# A helical minibinder against a Massilia nucleotidyl transferase domain protein

Target sequence: MSKPEHPTLLAPGFHNFTFSDMPNAFVTPFAFSHRRPMLLAGLKKFLDELTALAIRGDVWFDGSFVTEKIDPDDIDLVVVLDADSVSALTDQQQLSVQQLFDNPSSKAKYNCDVYCVLSTDVVWVSYWRGWFGFKRDGRTPKGIGCISL

Starting binder sequence: MNELEKIRKSKEYKEVEEEYKKMTPEEKKIVEAYLKHPDPKFAELEALMDRRFKNPKARKLIFAIVAEALK

This is the structural model for those sequences.
């Protein structure tokens, strides 16, 4: 039996957030949630790591966190990396980035289910836009959250 | 092997490639509009998805295939 799909909080299309917008949008309305405050704290730690590396781009967020589900397990992320900021990294910084984008590691450390793509890889950006922009039926559009780095 | 390489080899991806070849220019433009505009018209896209693709997982793959064709 497949997982239930909860109603989305976001109308179809992209929705731009700053991190400071996030508590009122995704935590405060869920007074009985055990997980939402912890998930948001994990997201902040993840975003702070990217900022510390001076990585620019857009972080798309999705999954049950942007639904009416009271206790999501994680936050689904696609990081659309600015290619110039990635090519500017030192070898040591690239190792740090590889750790951040190792999916099992970031899921364990930040409760973020992370995928990444370079903004110049238009094929794979379009794949993720399709995956995040529609419900499981592959037909019904849904909203995508976005934080700019 | 990264996840994207696995997707290209999948049965679903190949099915969508074959369906893409059958799409009319007008149908292709519906998908292109979604990719090019932040606030596209969704009704035509929904109808196209229902008409062309039975497998819900495969429906999402058309976006990658059309983007490849546009390169």
């Amino acid at each position: 039996m497949s997982k239930p799909e909860h109603p989305t909080l976001l109308a179809p299309g992209f929705h731009n957030f700053t991190f400071s917008d996030m508590p009122n949008a995704f935590v405060t309305p869920f007074a009985f949630s055990h997980r939402r405050p912890m998930l948001l704290a994990g997201l902040k730690k993840f975003l702070d790591e990217l900022t510390a590396l001076a990585i620019r781009g857009d972080v798309w967020f999705d999954g049950s966190f942007v639904t009416e589900k009271i206790d999501p397990d994680d936050i689904d992320l696609v990081v659309v990396l600015d290619a110039d900021s990635v090519s500017a990294l030192t070898d040591q910084q690239q190792l740090s980035v590889q750790q951040l984008f190792d999916n099992p590691s970031s899921k364990a450390k930040y409760n973020c289910d992370v995928y990444c793509v370079l903004s110049t890889d238009v094929v794979w950006v379009s794949y993720w836009r399709g995956w995040f922009g529609f419900k499981r039926d592959g037909r019904t559009p849904k909203g995508i959250g976005c934080i700019s780095l | 092997m990264n996840e994207l390489e696995k997707i290209r080899k999948s049965k679903e991806y190949k099915e969508v490639e074959e369906e893409y070849k059958k799409m009319t220019p007008e149908e292709k433009k519906i998908v292109e509009a979604y990719l090019k505009h932040p606030d596209p018209k969704f009704a035509e896209l929904e109808a196209l998805m229902d008409r062309r693709f039975k497998n819900p997982k495969a429906r999402k793959l058309i976006f990658a295939i059309v983007a490849e064709a546009l390169k």

The target was a polymerase nucleotidyl transferase domain-containing protein from Massilia eurypsychrophila. The site ran along a helical stretch from Val122 to Gly133 and into the following loop, Phe134 to Pro141, with Pro12 nearby. The 71-residue binder covered it using helices 1, 3, 4 and 5. All structures and binding outcomes here were computed, and none was measured.

## The Phe134 surface and the Trp124 edge

The first candidate combined L45Q in helix 4 with K60N in helix 5, and was predicted to bind far worse than the starting design. Leu45 had rested on the target's Phe134, while Lys60 lay along Gly130, Trp131, Phe134 and Gly138. The new complex could not be modelled reliably. Both amides offer less nonpolar surface, which may have weakened the cover over Phe134, but the two effects could not be separated.

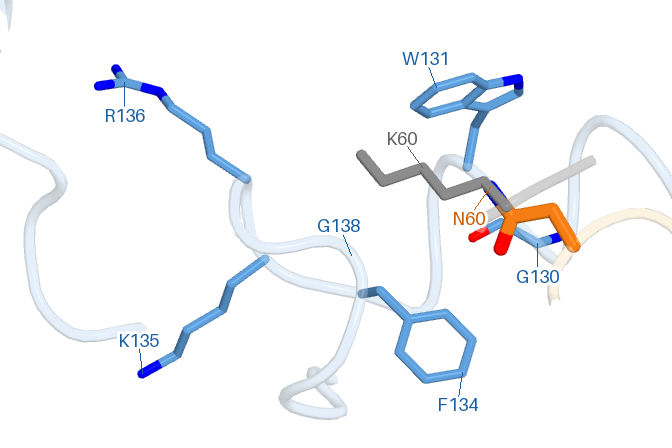
K60N near target Gly130, Trp131, Phe134 and Gly138, with the old side chain gray, the new one orange and target residues blue. Each close-up shows one of several predicted models, with close polar atoms joined by dashes; the discussion ignores those that don't recur across predictions.

L4I, in helix 1, made essentially no predicted difference. Isoleucine leaned on the target's Trp124 as leucine had, so moving the branch point apparently mattered little. The starting design stayed in place.

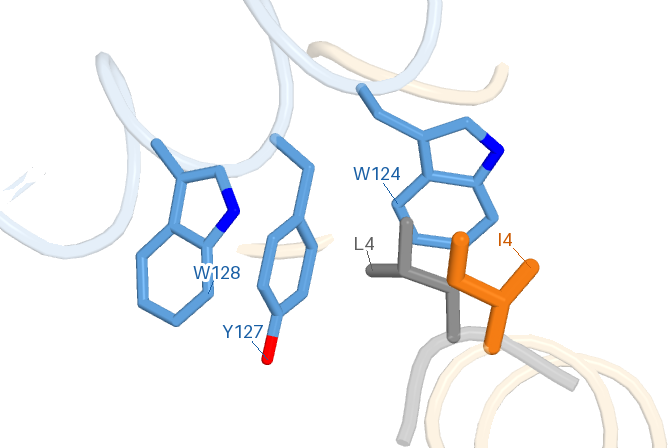
L4I beside target Trp124, Tyr127 and Trp128.

L4M, at the same position, gave a large predicted gain. Methionine kept the contact with Trp124 and also reached the target's Val123, although binder Glu46 lost touch with target Arg139. A longer, unbranched chain could probably span a hydrophobic patch that leucine and isoleucine only partly covered. This became the best design so far.

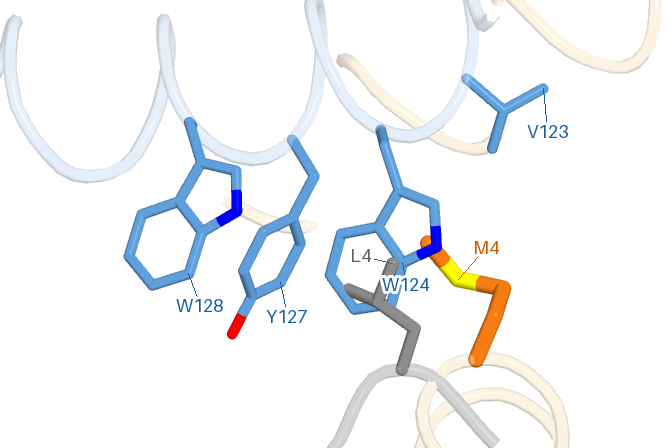
L4M beside target Val123, Trp124 and Tyr127.

## Around Arg129 and Ser126

H37A, in the loop after helix 3, was computed to be neutral and was not kept. His37 had hydrogen-bonded to the target's Arg129 through its backbone, and alanine did the same, suggesting that the imidazole was dispensable. Binder Glu46 regained Arg139 and Lys60 bonded to the backbone of target Trp131, with no net benefit.

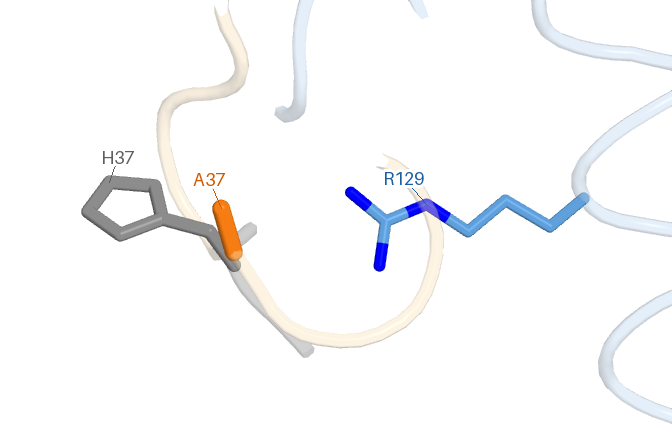
H37A next to target Arg129.

L35I, in helix 3, left predicted binding about where it was. Isoleucine preserved the hydrogen bond from the binder's backbone to target Arg129 but lost leucine's packing against Ser126, which seemed to cost little on its own. Leucine was retained.

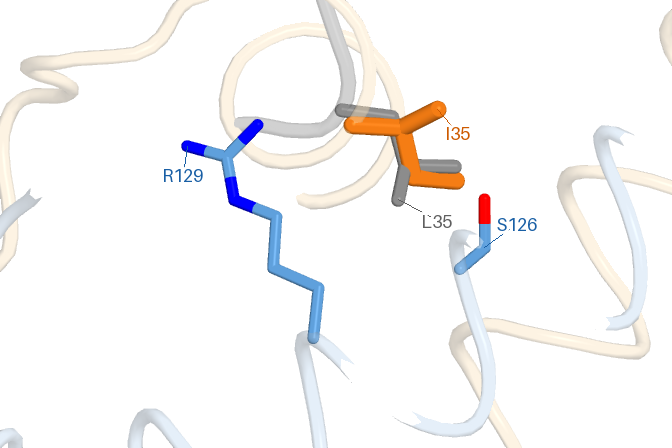
L35I with target Ser126 and Arg129.

D39S in the loop and A67E in helix 5 together produced a large predicted loss. Position 39 had no consistent target contact in either form. Ala67 had sat against the target's Val123, and glutamate extended to Val122 and Ser126 as well, hydrogen-bonding to the serine. Meanwhile binder Leu35 left Ser126, and Lys60 lost Phe134 and a hydrogen bond to the backbone of target Lys135. A carboxylate wedged beside valines may have disturbed the fit, though D39S could also have contributed.

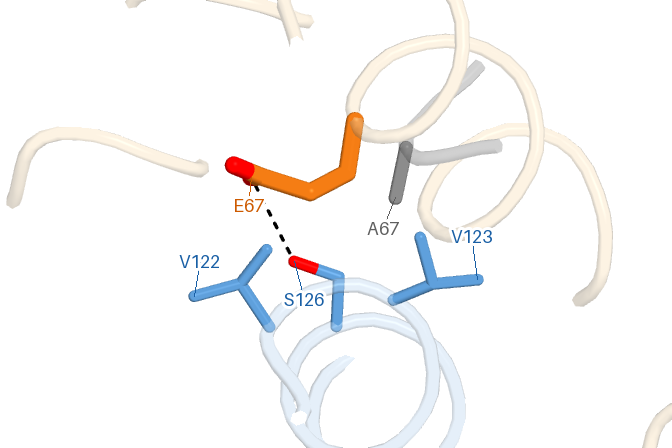
A67E among target Val122, Val123 and Ser126.

The candidate carrying L35S was predicted to bind much worse than the best design so far. Serine only grazed the target's Arg129, losing both the backbone hydrogen bond and the Ser126 contact, and binder Lys60 again lost its bond to Lys135. Since isoleucine had been tolerated, hydrophobic bulk here probably helped hold the backbone in position for Arg129.

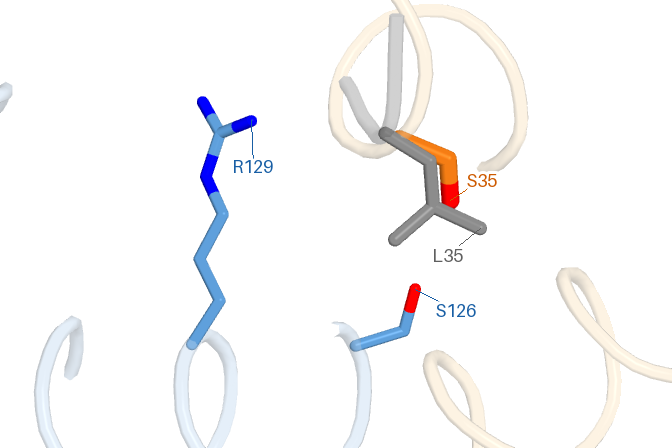
L35S with target Ser126 and Arg129.

Next door, Y34V was computed to be strongly unfavorable. Tyr34 had packed against the target's Arg129 and Phe134, and had hydrogen-bonded both from its own backbone and to the arginine's backbone. Valine kept only the bond from the binder's backbone, and the contacts of binder Leu35 and Lys60 thinned too. It presumably lacked the reach, ring and hydroxyl needed to tie these two target residues together.

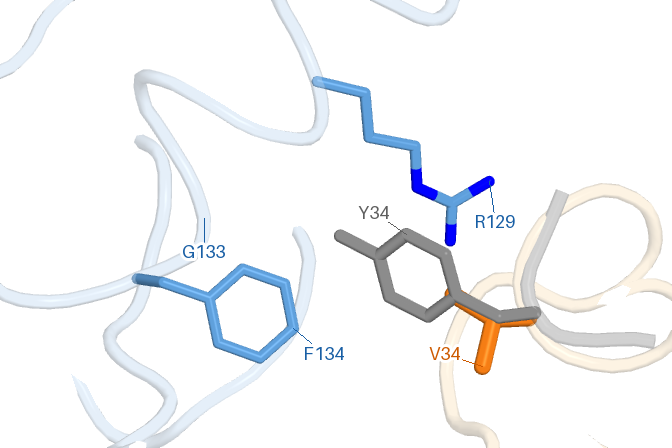
Y34V facing target Arg129, Gly133 and Phe134.

## Helix 5 and the flanks of the site

Pairing D50E in helix 4 with A67F in helix 5 led to a large predicted loss. Asp50 had formed a salt bridge with the target's Arg139, and Ala67 had fitted against Val123, but no dependable arrangement emerged for the new complex. Phenylalanine may have been too bulky, as glutamate at 67 may have been earlier. The longer acid at 50 could equally have upset the salt bridge.

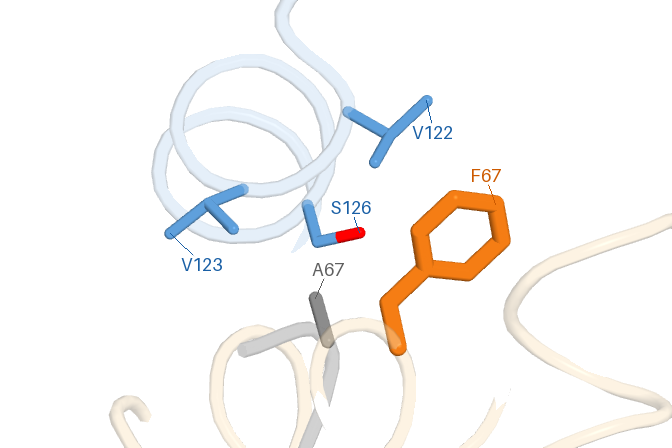
A67F near target Val122, Val123 and Ser126.

E68W, in helix 5, was predicted to bind worse. Tryptophan touched only the target's Val123, just as glutamate had, while binder Lys71 came away from Val122 and Glu46 from Pro141. The big ring found no additional partner and may have nudged the binder out of place. Glutamate stayed.

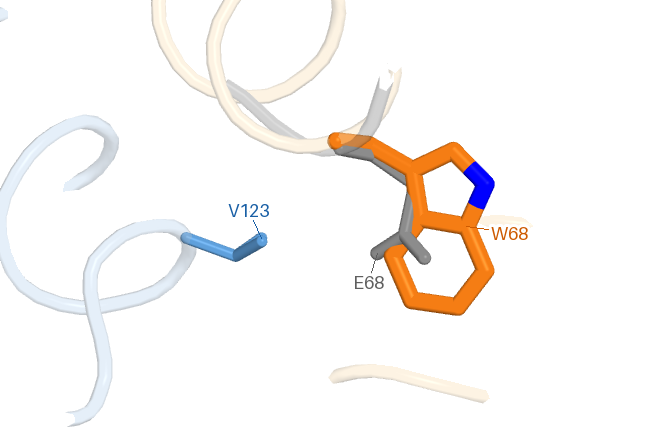
E68W beside target Val123.

The loop replacement P38Q brought neither a predicted gain nor a loss, and was set aside. Proline had only brushed the target's Gly13, Phe14 and Arg129, and glutamine made no lasting contact. Binder His37 traded its backbone bond for a different hydrogen bond to Arg129 and met Phe14, which suggested a loop able to rearrange at little cost.

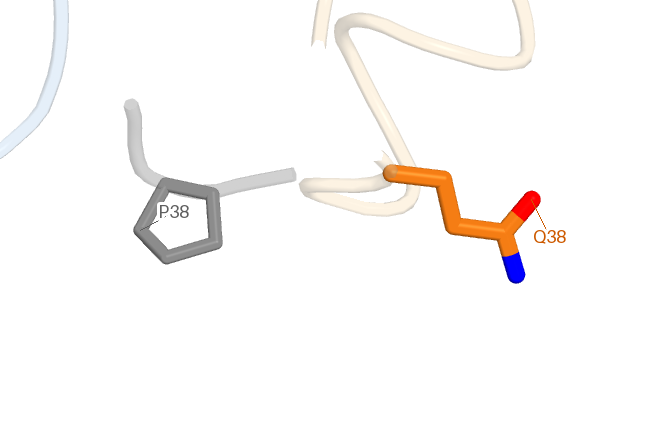
P38Q, with the old binder laid onto the new pose and no target residue close enough to draw.

F63L, in helix 5, was computed to be highly unfavorable. Phe63 had lain across the target's Ser126, Gly130 and Phe134, whereas leucine touched Ser126, Arg129 and Gly130 and fell short of Phe134. Binder Tyr34 lost its bond to the Arg129 backbone, and Lys60 lost both Phe134 and Lys135. Glycine leaves a flat stretch of helix exposed, and a phenyl ring probably fitted it better while supporting the neighboring side chains.

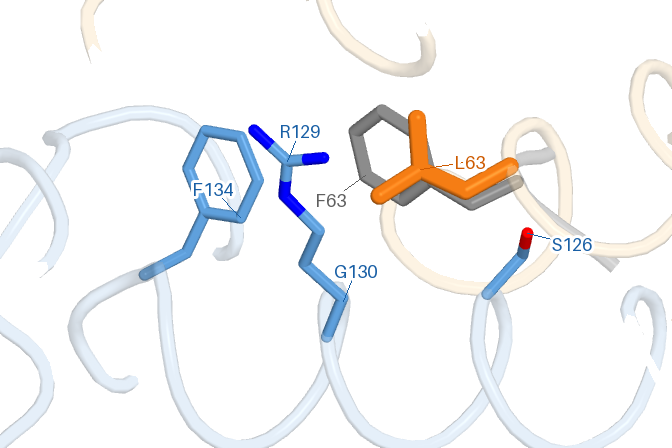
F63L over target Ser126, Arg129, Gly130 and Phe134.

## Helix 2, the Arg139 loop and the target helix

V16A, in helix 2, gave a predicted gain. Neither valine nor alanine made regular contact with the target, yet binder Glu46 now packed against Arg139 and formed a salt bridge with it. Alanine favors helices more than valine does and may have altered the binder's internal packing, but the local contacts offered no direct explanation. This candidate became the best design so far.

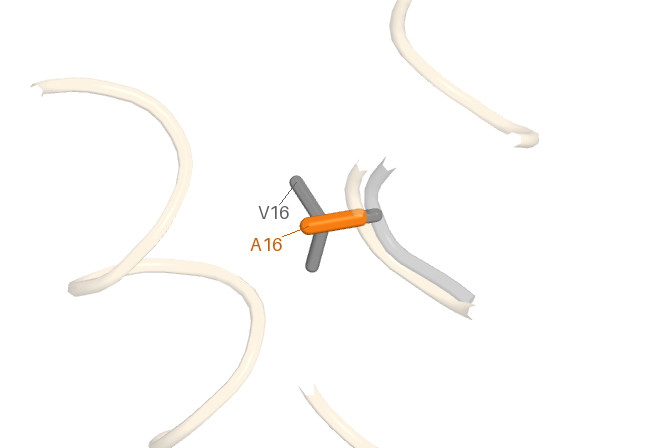
V16A, with no target residue near enough to be drawn.

On this new background, L35I was again computed to be neutral and was not adopted. This time isoleucine kept both the Ser126 contact and the backbone bond to target Arg129, consistent with either branched hydrophobic residue serving here.

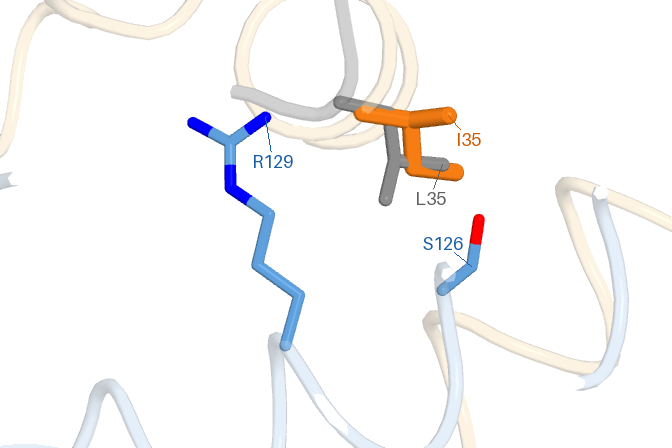
L35I in the Ala16 design, with target Ser126 and Arg129.

The candidate with E3K in helix 1 and R59Q in helix 5 was predicted to bind better. Position 3 leaned on the target's Trp124 with either charge. Arg59 had bonded to the backbone of target Asp137 and touched Gly138, but it also lay against the like-charged Arg139. Glutamine gave up that bond and settled on Phe134 and Gly138, while binder Met49 shifted from Arg139 to Phe134. Relief of repulsion and fuller cover of Phe134 were plausible reasons, although neither replacement was tested alone. Both were carried forward.

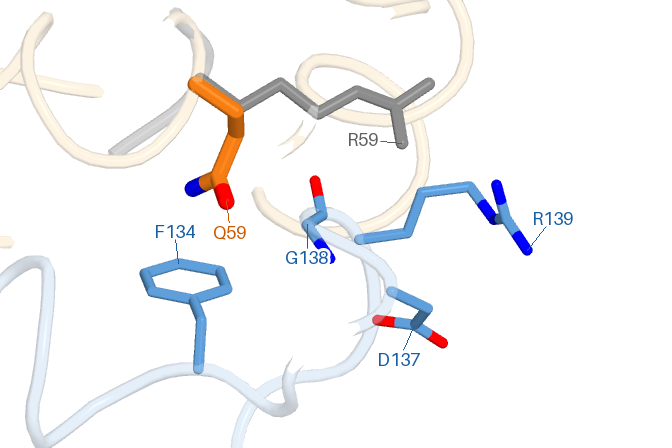
R59Q beside target Phe134, Asp137, Gly138 and Arg139.

F63Y resulted in a large predicted loss against the best design so far. Tyrosine touched the same target residues as phenylalanine: Ser126, Gly130 and Phe134. However, binder Met49 and Gln59 both left Phe134, with Gln59 turning to Arg139 and the Gly138 backbone. The added hydroxyl may have crowded this nonpolar cluster. Together with the leucine result, this pointed to a close fit around an unsubstituted ring.

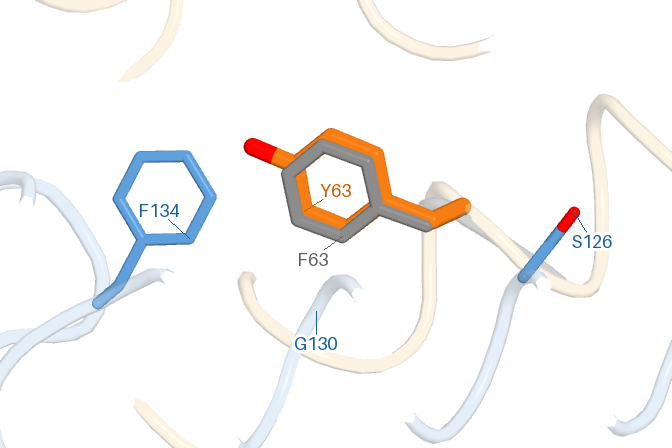
F63Y over target Ser126, Gly130 and Phe134.

With Y34M, the binder was predicted to bind far worse. The modelled complex was too uncertain to say what took the place of tyrosine's contacts with target Arg129 and Phe134. Methionine is longer than valine, but both lack the ring and hydroxyl, so length alone seemed not to be enough.

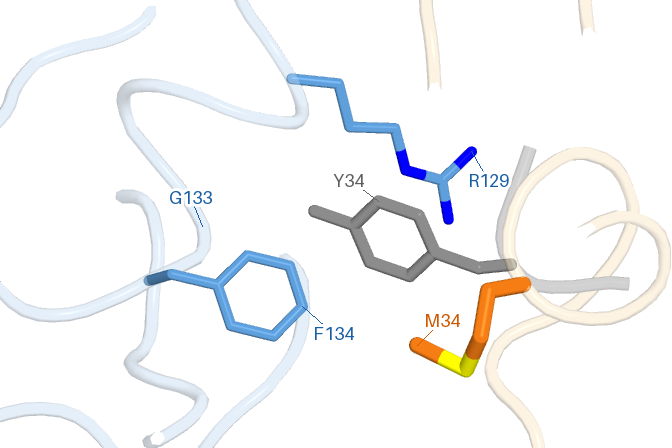
Y34M near target Arg129, Gly133 and Phe134.

## The interface as a whole

The best design overall carried E3K, L4M, V16A and R59Q. It was predicted to bind far better than the starting design, with a confidently modelled interface.

Final binder sequence: MNKMEKIRKSKEYKEAEEEYKKMTPEEKKIVEAYLKHPDPKFAELEALMDRRFKNPKAQKLIFAIVAEALK

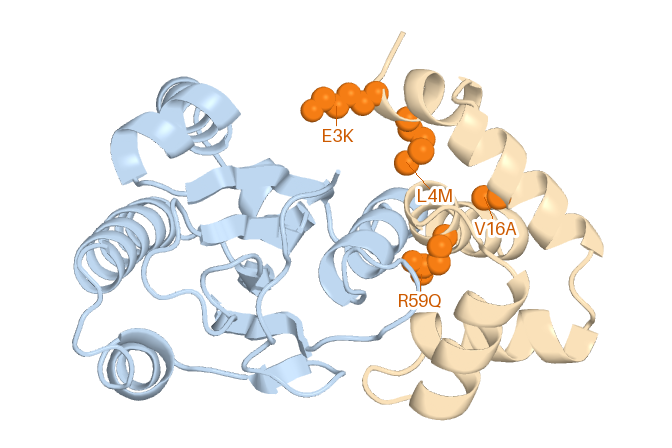
The whole final complex, with the target pale blue, the binder pale orange and the side chains that differ from the start as orange spheres.

The predictions favored close, largely nonpolar cover of the target's Phe134, supplied by binder Tyr34, Leu45, Met49, Gln59, Lys60 and Phe63. The clearest preferences were tyrosine at 34, which also engaged Arg129, and phenylalanine at 63, across Gly130. Position 35 called for a hydrophobic residue such as leucine or isoleucine, and position 4 for methionine, reaching both Val123 and Trp124. Away from the target, alanine was preferred to valine at 16, while loop positions 37 and 38 tolerated the changes tried.

Less certain, because they came from paired replacements, were the preferences for leucine at 45, lysine at 60 and a small residue at 67, and for aspartate at 50 and a neutral residue at 59 near the target's Arg139. The predictions argued against aliphatic replacements for either key aromatic residue, a hydroxyl on the ring at 63, a small polar residue at 35 and tryptophan at 68.